The surface this nanobody covers is made mostly of β-strands, with aromatic and aliphatic side chains set among arginines and a few loops at the margins. It belongs to an RRM domain-containing protein from Agaricomycotina.

Target sequence: MSFTQPNATLYVHNLNDKVKKEELRTQLYALFTTYGRVVDIVAMKGPRMRGQAFLVFADLAGATAALRACEGIVFYDKPMVRRRLMEFR

Starting nanobody: QVQLQESGGGLVQAGGSLRLSCAASGHNFIIFSVGWFRQAPGKEREFVGAINLIVGKTSYADSVKDRFTISRDNAKNTVYLEMNNLKPEDTAVYYCAAEVVDPDDESDDVQIVYWGQGTQVTVSS

The two are predicted to dock like this:
């Protein structure tokens, strides 16, 4: 039995950290809203959090579509890595 | 790598309150979710509640809803379980668990969960 289930949030990393966070949020929104409704984009603070963001989708279908469609996509000259997060249940 | 330590357990009378702590220490992982689970003797471990540290959303099992509250203190890397109006059936070993991501890991599907050692809660009638 699993204590977790899929969540509608994607963890994205290997982003270009020379791009200002405001511009990064805007362009991530523009890219990912084509796959589903994006509720929020969260970039956490701290030196270990550079080049990373959490993409919060309204539902699992959008997050899944984005996960599948964006494999290996180059974003600001860097290949984007992304992963769907889980949640405890 | 990540070490979780529960504390705050003990003996309490029915109707009483306790606050458990789950303190995280160690390493380079990013903790994005913390869950609380409990296990009574002879029973399977069951979900109590969880907090999503990215958006701040909490969830609870029906049996504890409105009696238990999960909160966090990011400065201390600690998540709390506030238990009110305790009942004898809440008696169990309580565990916290953390889901993490490793920012250096390039794998798309690695799930990493760490568990604490557990703290005993005993509710007497």
């Amino acid at each position: 039995m699993s204590f977790t289930q899929p969540n509608a949030t994607l963890y994205v990393h290997n982003l270009n950290d020379k791009v200002k966070k405001e511009e990064l949020r805007t362009q991530l929104y523009a890219l990912f809203t084509t796959y589903g409704r994006v509720v929020d984009i969260v970039a956490m603070k701290g030196p270990r959090m550079r080049g990373q963001a959490f993409l919060v989708f309204a539902d699992l279908a959008g997050a899944t579509a984005a996960l599948r469609a964006c494999e290996g996509i180059v974003f600001y000259d860097k290949p984007m890595v992304r992963r769907r997060l889980m949640e405890f249940r | 790598q990540v070490q979780l330590q529960e504390s705050g357990g003990g003996l309490v009378q029915a109707g009483g309150s306790l606050r458990l702590s789950c303190a995280a220490s160690g390493h380079n992982f990013i903790i994005f979710s913390v869950g609380w689970f409990r296990q009574a003797p002879g029973k399977e471990r069951e979900f109590v509640g969880a907090i999503n540290l990215i958006v701040g959303k909490t969830s609870y099992a029906d049996s504890v809803k409105d009696r238990f509250t999960i909160s966090r203190d990011n400065a201390k890397n600690t998540v709390y379980l506030e238990m009110n109006n305790l009942k004898p059936e809440d008696t169990a070993v309580y565990y916290c668990a953390a889901e993490v991501v490793d920012p250096d890991d390039e794998s798309d599907d690695v799930q990493i969960v760490y568990w604490g050692q557990g703290t005993q809660v005993t509710v007497s009638s």

All structures here are computed, and every effect on binding is a judgment drawn from a modelled interface rather than a measurement. Numbering runs sequentially along each chain, without an antibody scheme.

At the start, binder residues from the framework and all three CDR loops surround the target's Phe88. CDR1 also reaches target Arg48, Met49 and Leu85, CDR2 lies against Val42, Met44, Phe54 and Val56, and CDR3 adds hydrogen bonds and a salt bridge. Each variant is compared with its parent, the best design so far, and every swap is in the binder.

The first variant changes valine 55 to isoleucine and glutamine 111 to glutamate. Val55, in CDR2, rests on target Val56, while Gln111, in CDR3, hydrogen-bonds to target Thr4 and lies against Met86. Were the binder to take on both swaps, the predicted result would be improved binding, and this variant becomes the parent. The old contacts persist, and Glu111 also packs against Thr4. A closer fit there may help, but neither swap is tested alone.

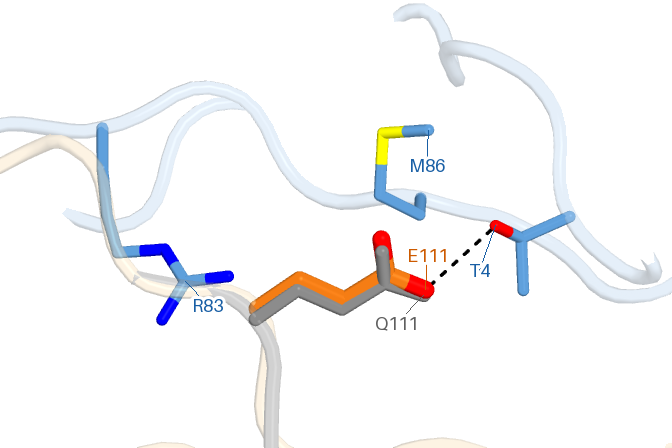
Glutamine 111 to glutamate near target Thr4, Arg83 and Met86, with the old side chain gray, the new one orange and target residues blue. Each close-up shows one of several predicted models, with close polar atoms joined by dashes; the text counts only contacts that most of the models share.

Next come asparagine 28 to tyrosine and phenylalanine 32 to leucine in CDR1, with valine 113 to tryptophan in CDR3. Asn28 hydrogen-bonds to target Arg48, Phe32 touches Leu85, and Val113 touches Phe88. The combination is likely to be highly detrimental to binding. No reliable complex emerges; tryptophan might crowd Phe88, but the blame cannot be apportioned.

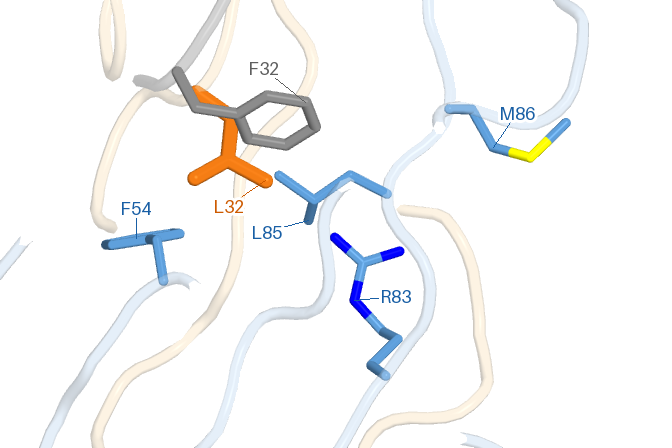
Phenylalanine 32 to leucine near target Phe54, Arg83, Leu85 and Met86.

Alanine 97 to phenylalanine alters a CDR3 residue whose methyl group meets target Phe88. Once this swap is introduced, the nanobody is predicted to be a far weaker binder. Its placement becomes uncertain, plausibly because the added ring claims the space that Phe88 needs.

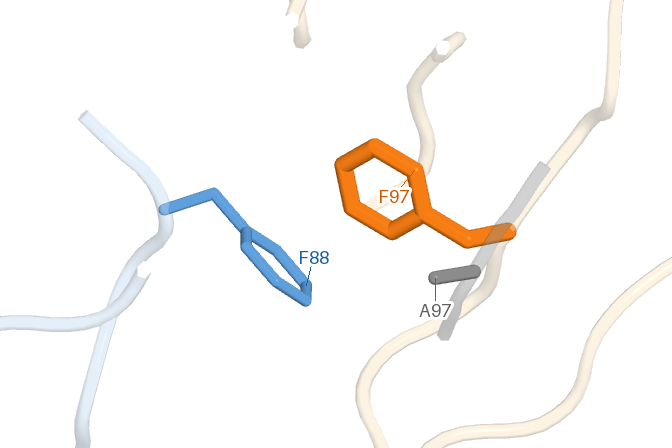
Alanine 97 to phenylalanine beside target Phe88.

Another variant combines phenylalanine 32 to histidine, aspartate 105 to leucine and valine 113 to alanine. Phe32 rests on target Leu85, Asp105 in CDR3 grazes His13, and Val113 meets Phe88. Predicted affinity stays about level, and the parent is retained. His32 keeps the Leu85 contact, Leu105 forms a backbone hydrogen bond with His13, and binder Pro103 reaches target Gln52. Ala113 and binder Ala50 lose hold of Phe88, so gains and losses may cancel.

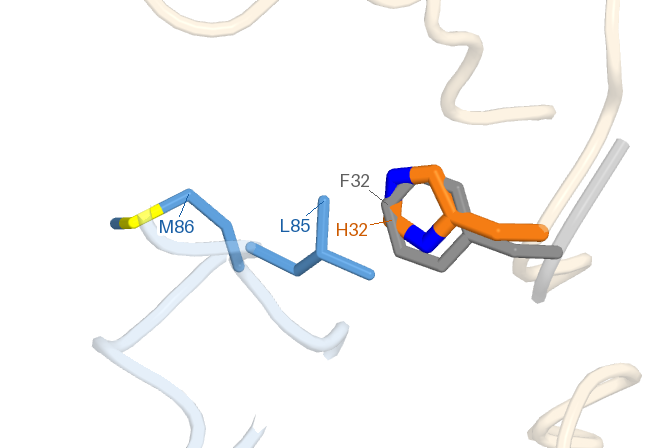
Phenylalanine 32 to histidine near target Leu85 and Met86.

Asparagine 28 to histidine replaces the CDR1 side chain that hydrogen-bonds to target Arg48. This variant should, by prediction, bind about as well as the parent, which stays in place. His28 only brushes Arg48, suggesting that the hydrogen bond contributes little.

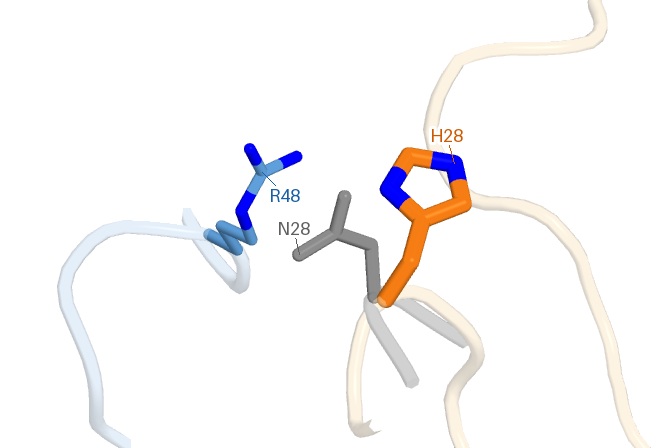
Asparagine 28 to histidine beside target Arg48.

Glutamate 99 to phenylalanine changes a CDR3 residue that lies along target Met86, Glu87 and Phe88 and hydrogen-bonds to the Phe88 backbone. Here the computed verdict is much worse binding. The ring keeps the packing and reaches Thr4, but cannot make the hydrogen bond. Further along CDR3, Asp108 loses its salt bridge to target Arg82, and Ser107 replaces Val110 as a backbone partner of target Arg83. A bulky, rigid ring seems to disturb the loop.

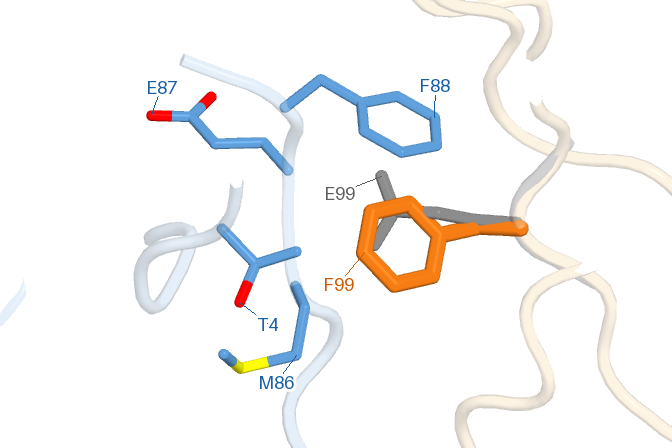
Glutamate 99 to phenylalanine among target Thr4, Met86, Glu87 and Phe88.

Phenylalanine 32 to methionine puts a flexible chain where the ring touches target Leu85. Were the binder to adopt it, a loss of binding would be expected. Met32 touches both Leu85 and Phe54. Binder Glu99 gains a hydrogen bond to the target's Met86 backbone but leaves Glu87, and binder Ala50 leaves Phe88. This mixed exchange does not clearly explain the loss.

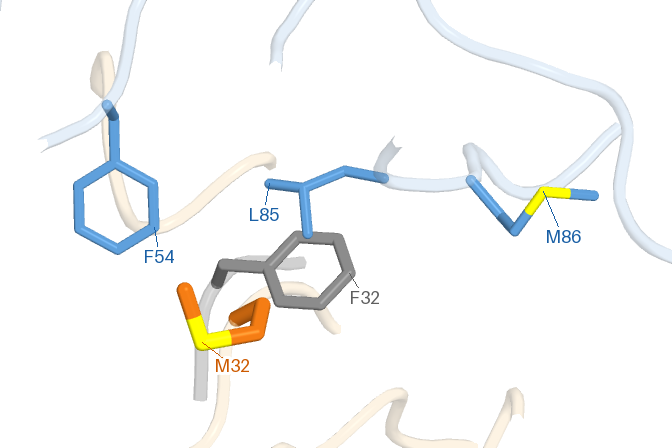
Phenylalanine 32 to methionine near target Phe54, Leu85 and Met86.

Phenylalanine 32 to tryptophan, glycine 35 to methionine and isoleucine 54 to phenylalanine arrive together. Phe32 contacts target Leu85, Gly35 in CDR1 skims Phe88, and Ile54 in CDR2 sits on Val42 and Phe54. The set is predicted to be severely detrimental to binding. The complex cannot be modelled with confidence, and since every swap adds bulk, any could be causing crowding.

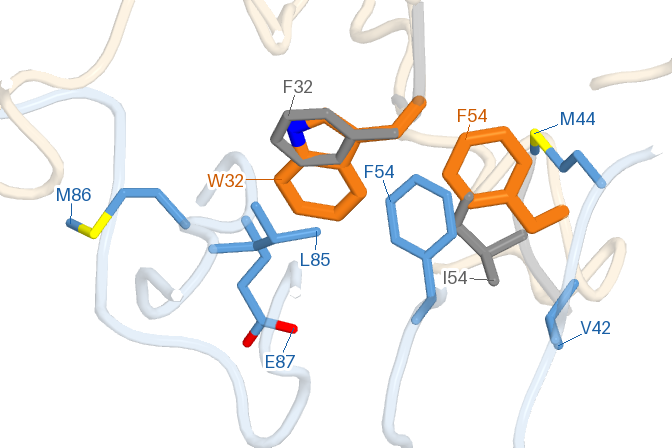
Isoleucine 54 to phenylalanine and phenylalanine 32 to tryptophan, laid onto the parent's pose near target Val42, Met44, Phe54, Leu85, Met86 and Glu87.

In CDR3, aspartate 102 to asparagine is paired with proline 103 to leucine. Asp102 has no lasting target contact, and Pro103 lightly touches target Tyr11, His13, Arg48 and Gln52. With both introduced, the nanobody is expected to be a weaker binder. Leu103 settles against Arg48 and Asn102 stays free of the target, while binder Asp108 loses its salt bridge to target Arg82. Removing the proline's constraint or the aspartate's charge may reshape the loop.

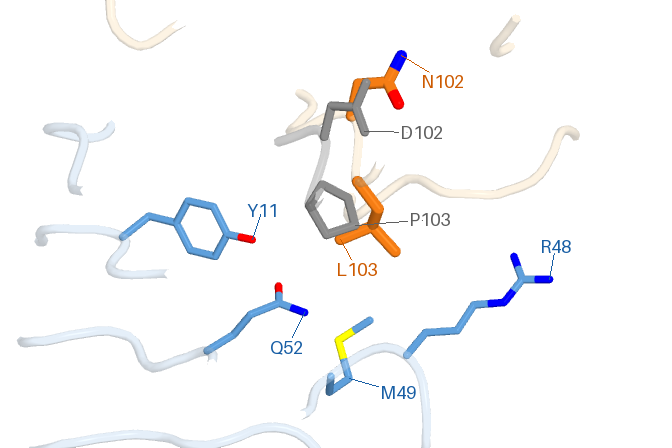
Proline 103 to leucine and aspartate 102 to asparagine near target Tyr11, Arg48, Met49 and Gln52.

Glycine 35 to leucine adds a side chain where the binder just skims target Phe88. Modelled affinity sinks far below the parent's, and no dependable binding arrangement is found. The glycine probably serves by leaving room for the target's ring.

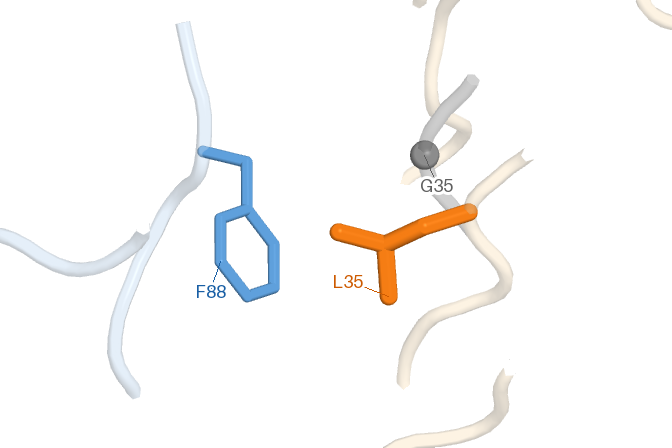
Glycine 35 to leucine beside target Phe88.

Isoleucine 54 to proline alters the CDR2 residue resting on target Val42 and Phe54. This variant should bind less tightly, according to the prediction. Pro54 keeps Phe54 but trades Val42 for Met44. Binder Phe32 gains contacts, whereas Ala50 leaves target Phe88 and Val110 loses its backbone bond to target Arg83. The shorter, constrained proline may seat the binder less well on this hydrophobic patch.

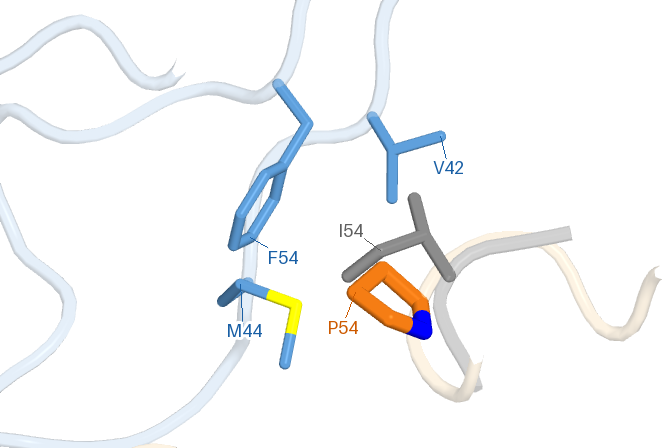
Isoleucine 54 to proline near target Val42, Met44 and Phe54.

Isoleucine 30 to threonine and glycine 35 to threonine both lie in CDR1, where Ile30 leans on target Met49 and Gly35 borders Phe88. The computed outcome is far poorer binding, with no trustworthy model of the complex. Crowding at position 35 would be explanation enough, so the effect at position 30 remains unknown.

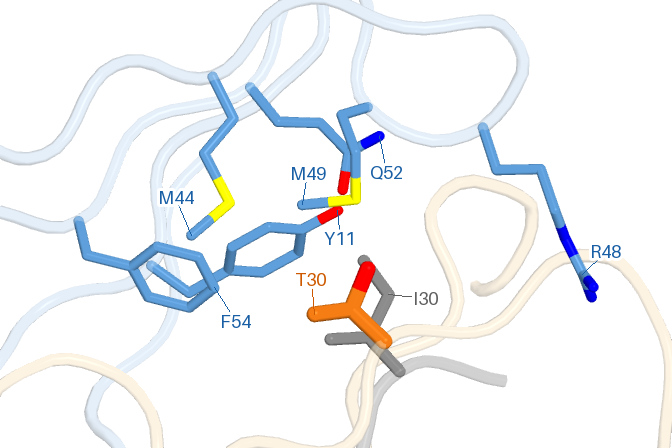
Isoleucine 30 to threonine near target Tyr11, Met44, Arg48, Met49, Gln52 and Phe54.

Alanine 97 to glycine removes the methyl group that touches target Phe88. Were the binder to make this change, predicted binding would decline. Gly97 hardly reaches the ring, and although binder Trp115 now meets it, the salt bridge from binder Asp108 to target Arg82 disappears. With phenylalanine apparently too large and glycine too small, alanine seems well matched to the space.

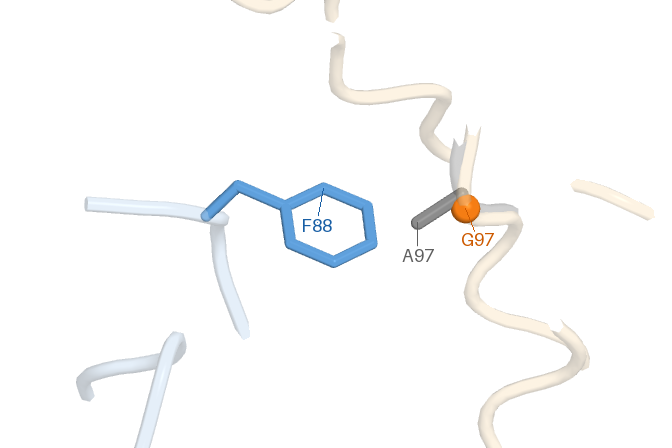
Alanine 97 to glycine beside target Phe88.

Valine 101 to threonine places a hydroxyl on the CDR3 side chain lying against target Tyr11. The swap is likely to be detrimental to binding. Thr101 keeps Tyr11 and hydrogen-bonds to target Arg83, but binder Val110 loses its own bond to that arginine and Asp108 parts from Arg82. The new hydrogen bond may come at the expense of the loop's existing ones.

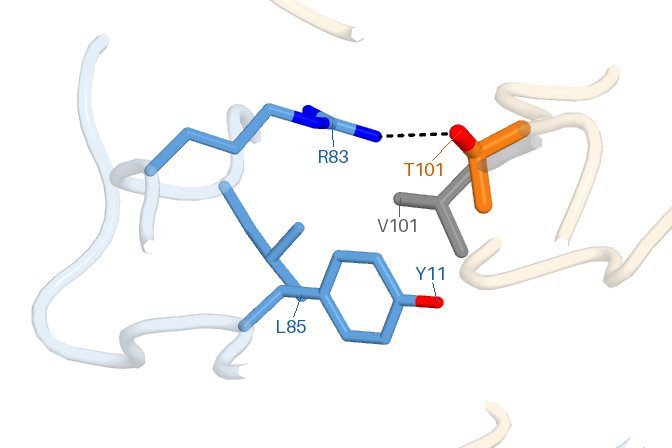
Valine 101 to threonine near target Tyr11, Arg83 and Leu85.

Phenylalanine 32 to valine shrinks the CDR1 side chain on target Leu85. Once it is introduced, the nanobody is predicted to be a tighter binder, and this variant becomes the parent. Val32 touches Leu85 and Phe54, and binder Glu99 hydrogen-bonds to the target's Met86 backbone. Methionine gives the same pattern with the opposite outcome, so contacts alone cannot account for the gain. A compact, less flexible side chain may simply fit better.

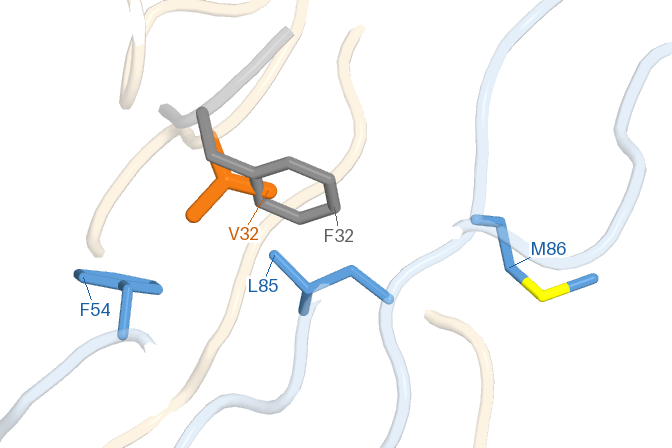
Phenylalanine 32 to valine near target Phe54, Leu85 and Met86.

The next variant carries phenylalanine 29 to isoleucine, valine 32 to tyrosine and glutamate 99 to leucine. Phe29, in CDR1, grazes target Arg48, and Val32 touches Phe54 and Leu85. Glu99 now forms a salt bridge with target Arg83, lies against Leu85, Met86 and Phe88, and hydrogen-bonds to the Met86 backbone. Affinity probably rises above the parent's in the prediction, and all three swaps are carried forward.

Ile29 has no stable target contact. Tyr32 keeps Leu85 and takes over the bond to the Met86 backbone, Leu99 packs against Thr4, Met86, Glu87 and Phe88, and binder Ala50 returns to Phe88. Tyrosine may meet the backbone's polar needs while leucine fills the adjoining space more comfortably than phenylalanine, though no swap is isolated.

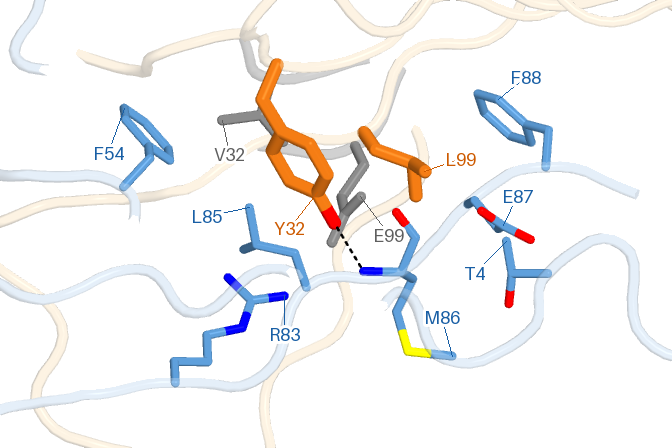
Glutamate 99 to leucine and valine 32 to tyrosine near target Thr4, Phe54, Arg83, Leu85, Met86, Glu87 and Phe88.

Tyrosine 32 to phenylalanine is then combined with valine 101 to phenylalanine and aspartate 102 to glutamate. Tyr32 holds target Leu85 and the Met86 backbone, Val101 rests on Tyr11, and Asp102 brushes Tyr11 and His13. This variant is expected to bind far less tightly. Phe32 lacks the hydrogen-bonding hydroxyl, Phe101 spreads across Tyr11 and Phe54, and Glu102 makes no lasting contact. Binder Glu111 shifts its hydrogen bond from target Thr4 to the Met86 backbone, and CDR3 loses backbone bonds to target Arg83 and His13. The missing hydroxyl and the added bulk are both plausible causes.

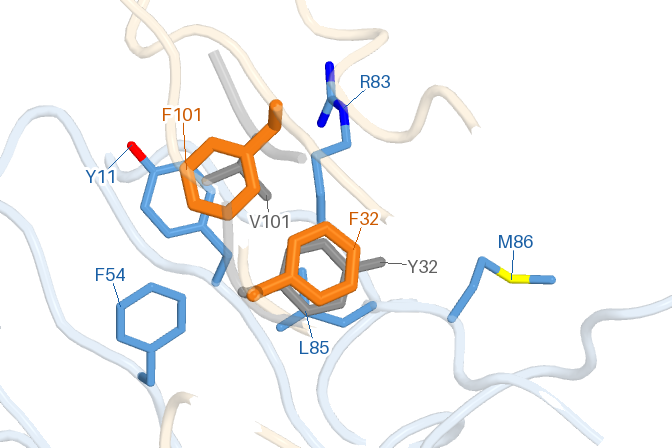
Valine 101 to phenylalanine and tyrosine 32 to phenylalanine near target Tyr11, Phe54, Arg83, Leu85 and Met86.

Glycine 35 to valine sets a short, branched side chain at the edge of target Phe88. The prediction here is much worse binding. Val35 does pack against the ring, but the binder's framework residues Phe37 and Phe47 lose it, and Val100 loses a backbone bond to target Arg83. Valine seems to prop Phe88 out of its pocket.

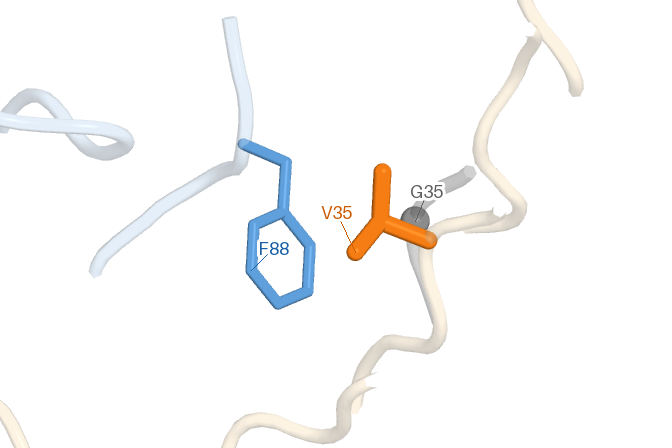
Glycine 35 to valine beside target Phe88.

The best design overall therefore carries Ile29, Tyr32, Ile55, Leu99 and Glu111. Its interface is confidently modelled, and it is predicted to bind far better than the starting nanobody.

Final nanobody: QVQLQESGGGLVQAGGSLRLSCAASGHNIIIYSVGWFRQAPGKEREFVGAINLIIGKTSYADSVKDRFTISRDNAKNTVYLEMNNLKPEDTAVYYCAALVVDPDDESDDVEIVYWGQGTQVTVSS

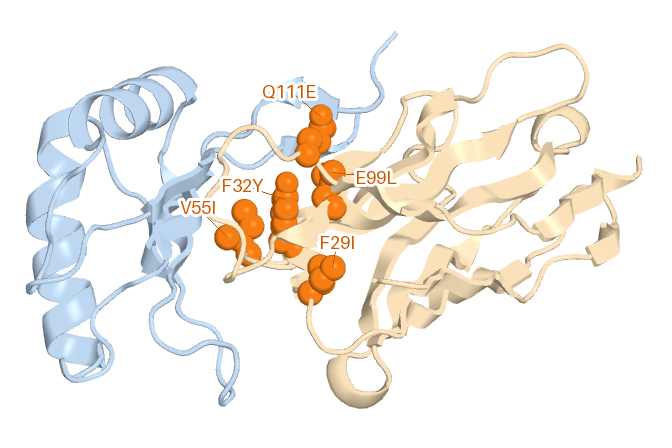
The whole final complex, with the target pale blue, the binder pale orange and side chains that differ from the start as orange spheres.

The predictions favor, above all, a snug hydrophobic pocket for the target's Phe88. Binder Phe37, Phe47, Ala50, Ala97, Leu99 and Val113 line it, and Gly35 leaves room for the ring. Every variant that enlarges position 35 or 97 fares badly, and trimming 97 to glycine also carries a predicted cost.

Beside the pocket, the favored pairing is leucine at binder position 99 with tyrosine at 32, which offers a ring to target Leu85 and a hydrogen bond to the Met86 backbone. Valine also suits 32 alongside Glu99, whereas methionine at 32 and phenylalanine at 99 are disfavored. Isoleucine at 54 is preferred to proline on the target's Val42, Met44 and Phe54, and valine at 101 to threonine on Tyr11. The best design also keeps Glu111 bonded to target Thr4 and the CDR3 backbone bonded to Arg83 and His13. On this surface, the predictions discourage adding a contact if it crowds Phe88 or unsettles that loop.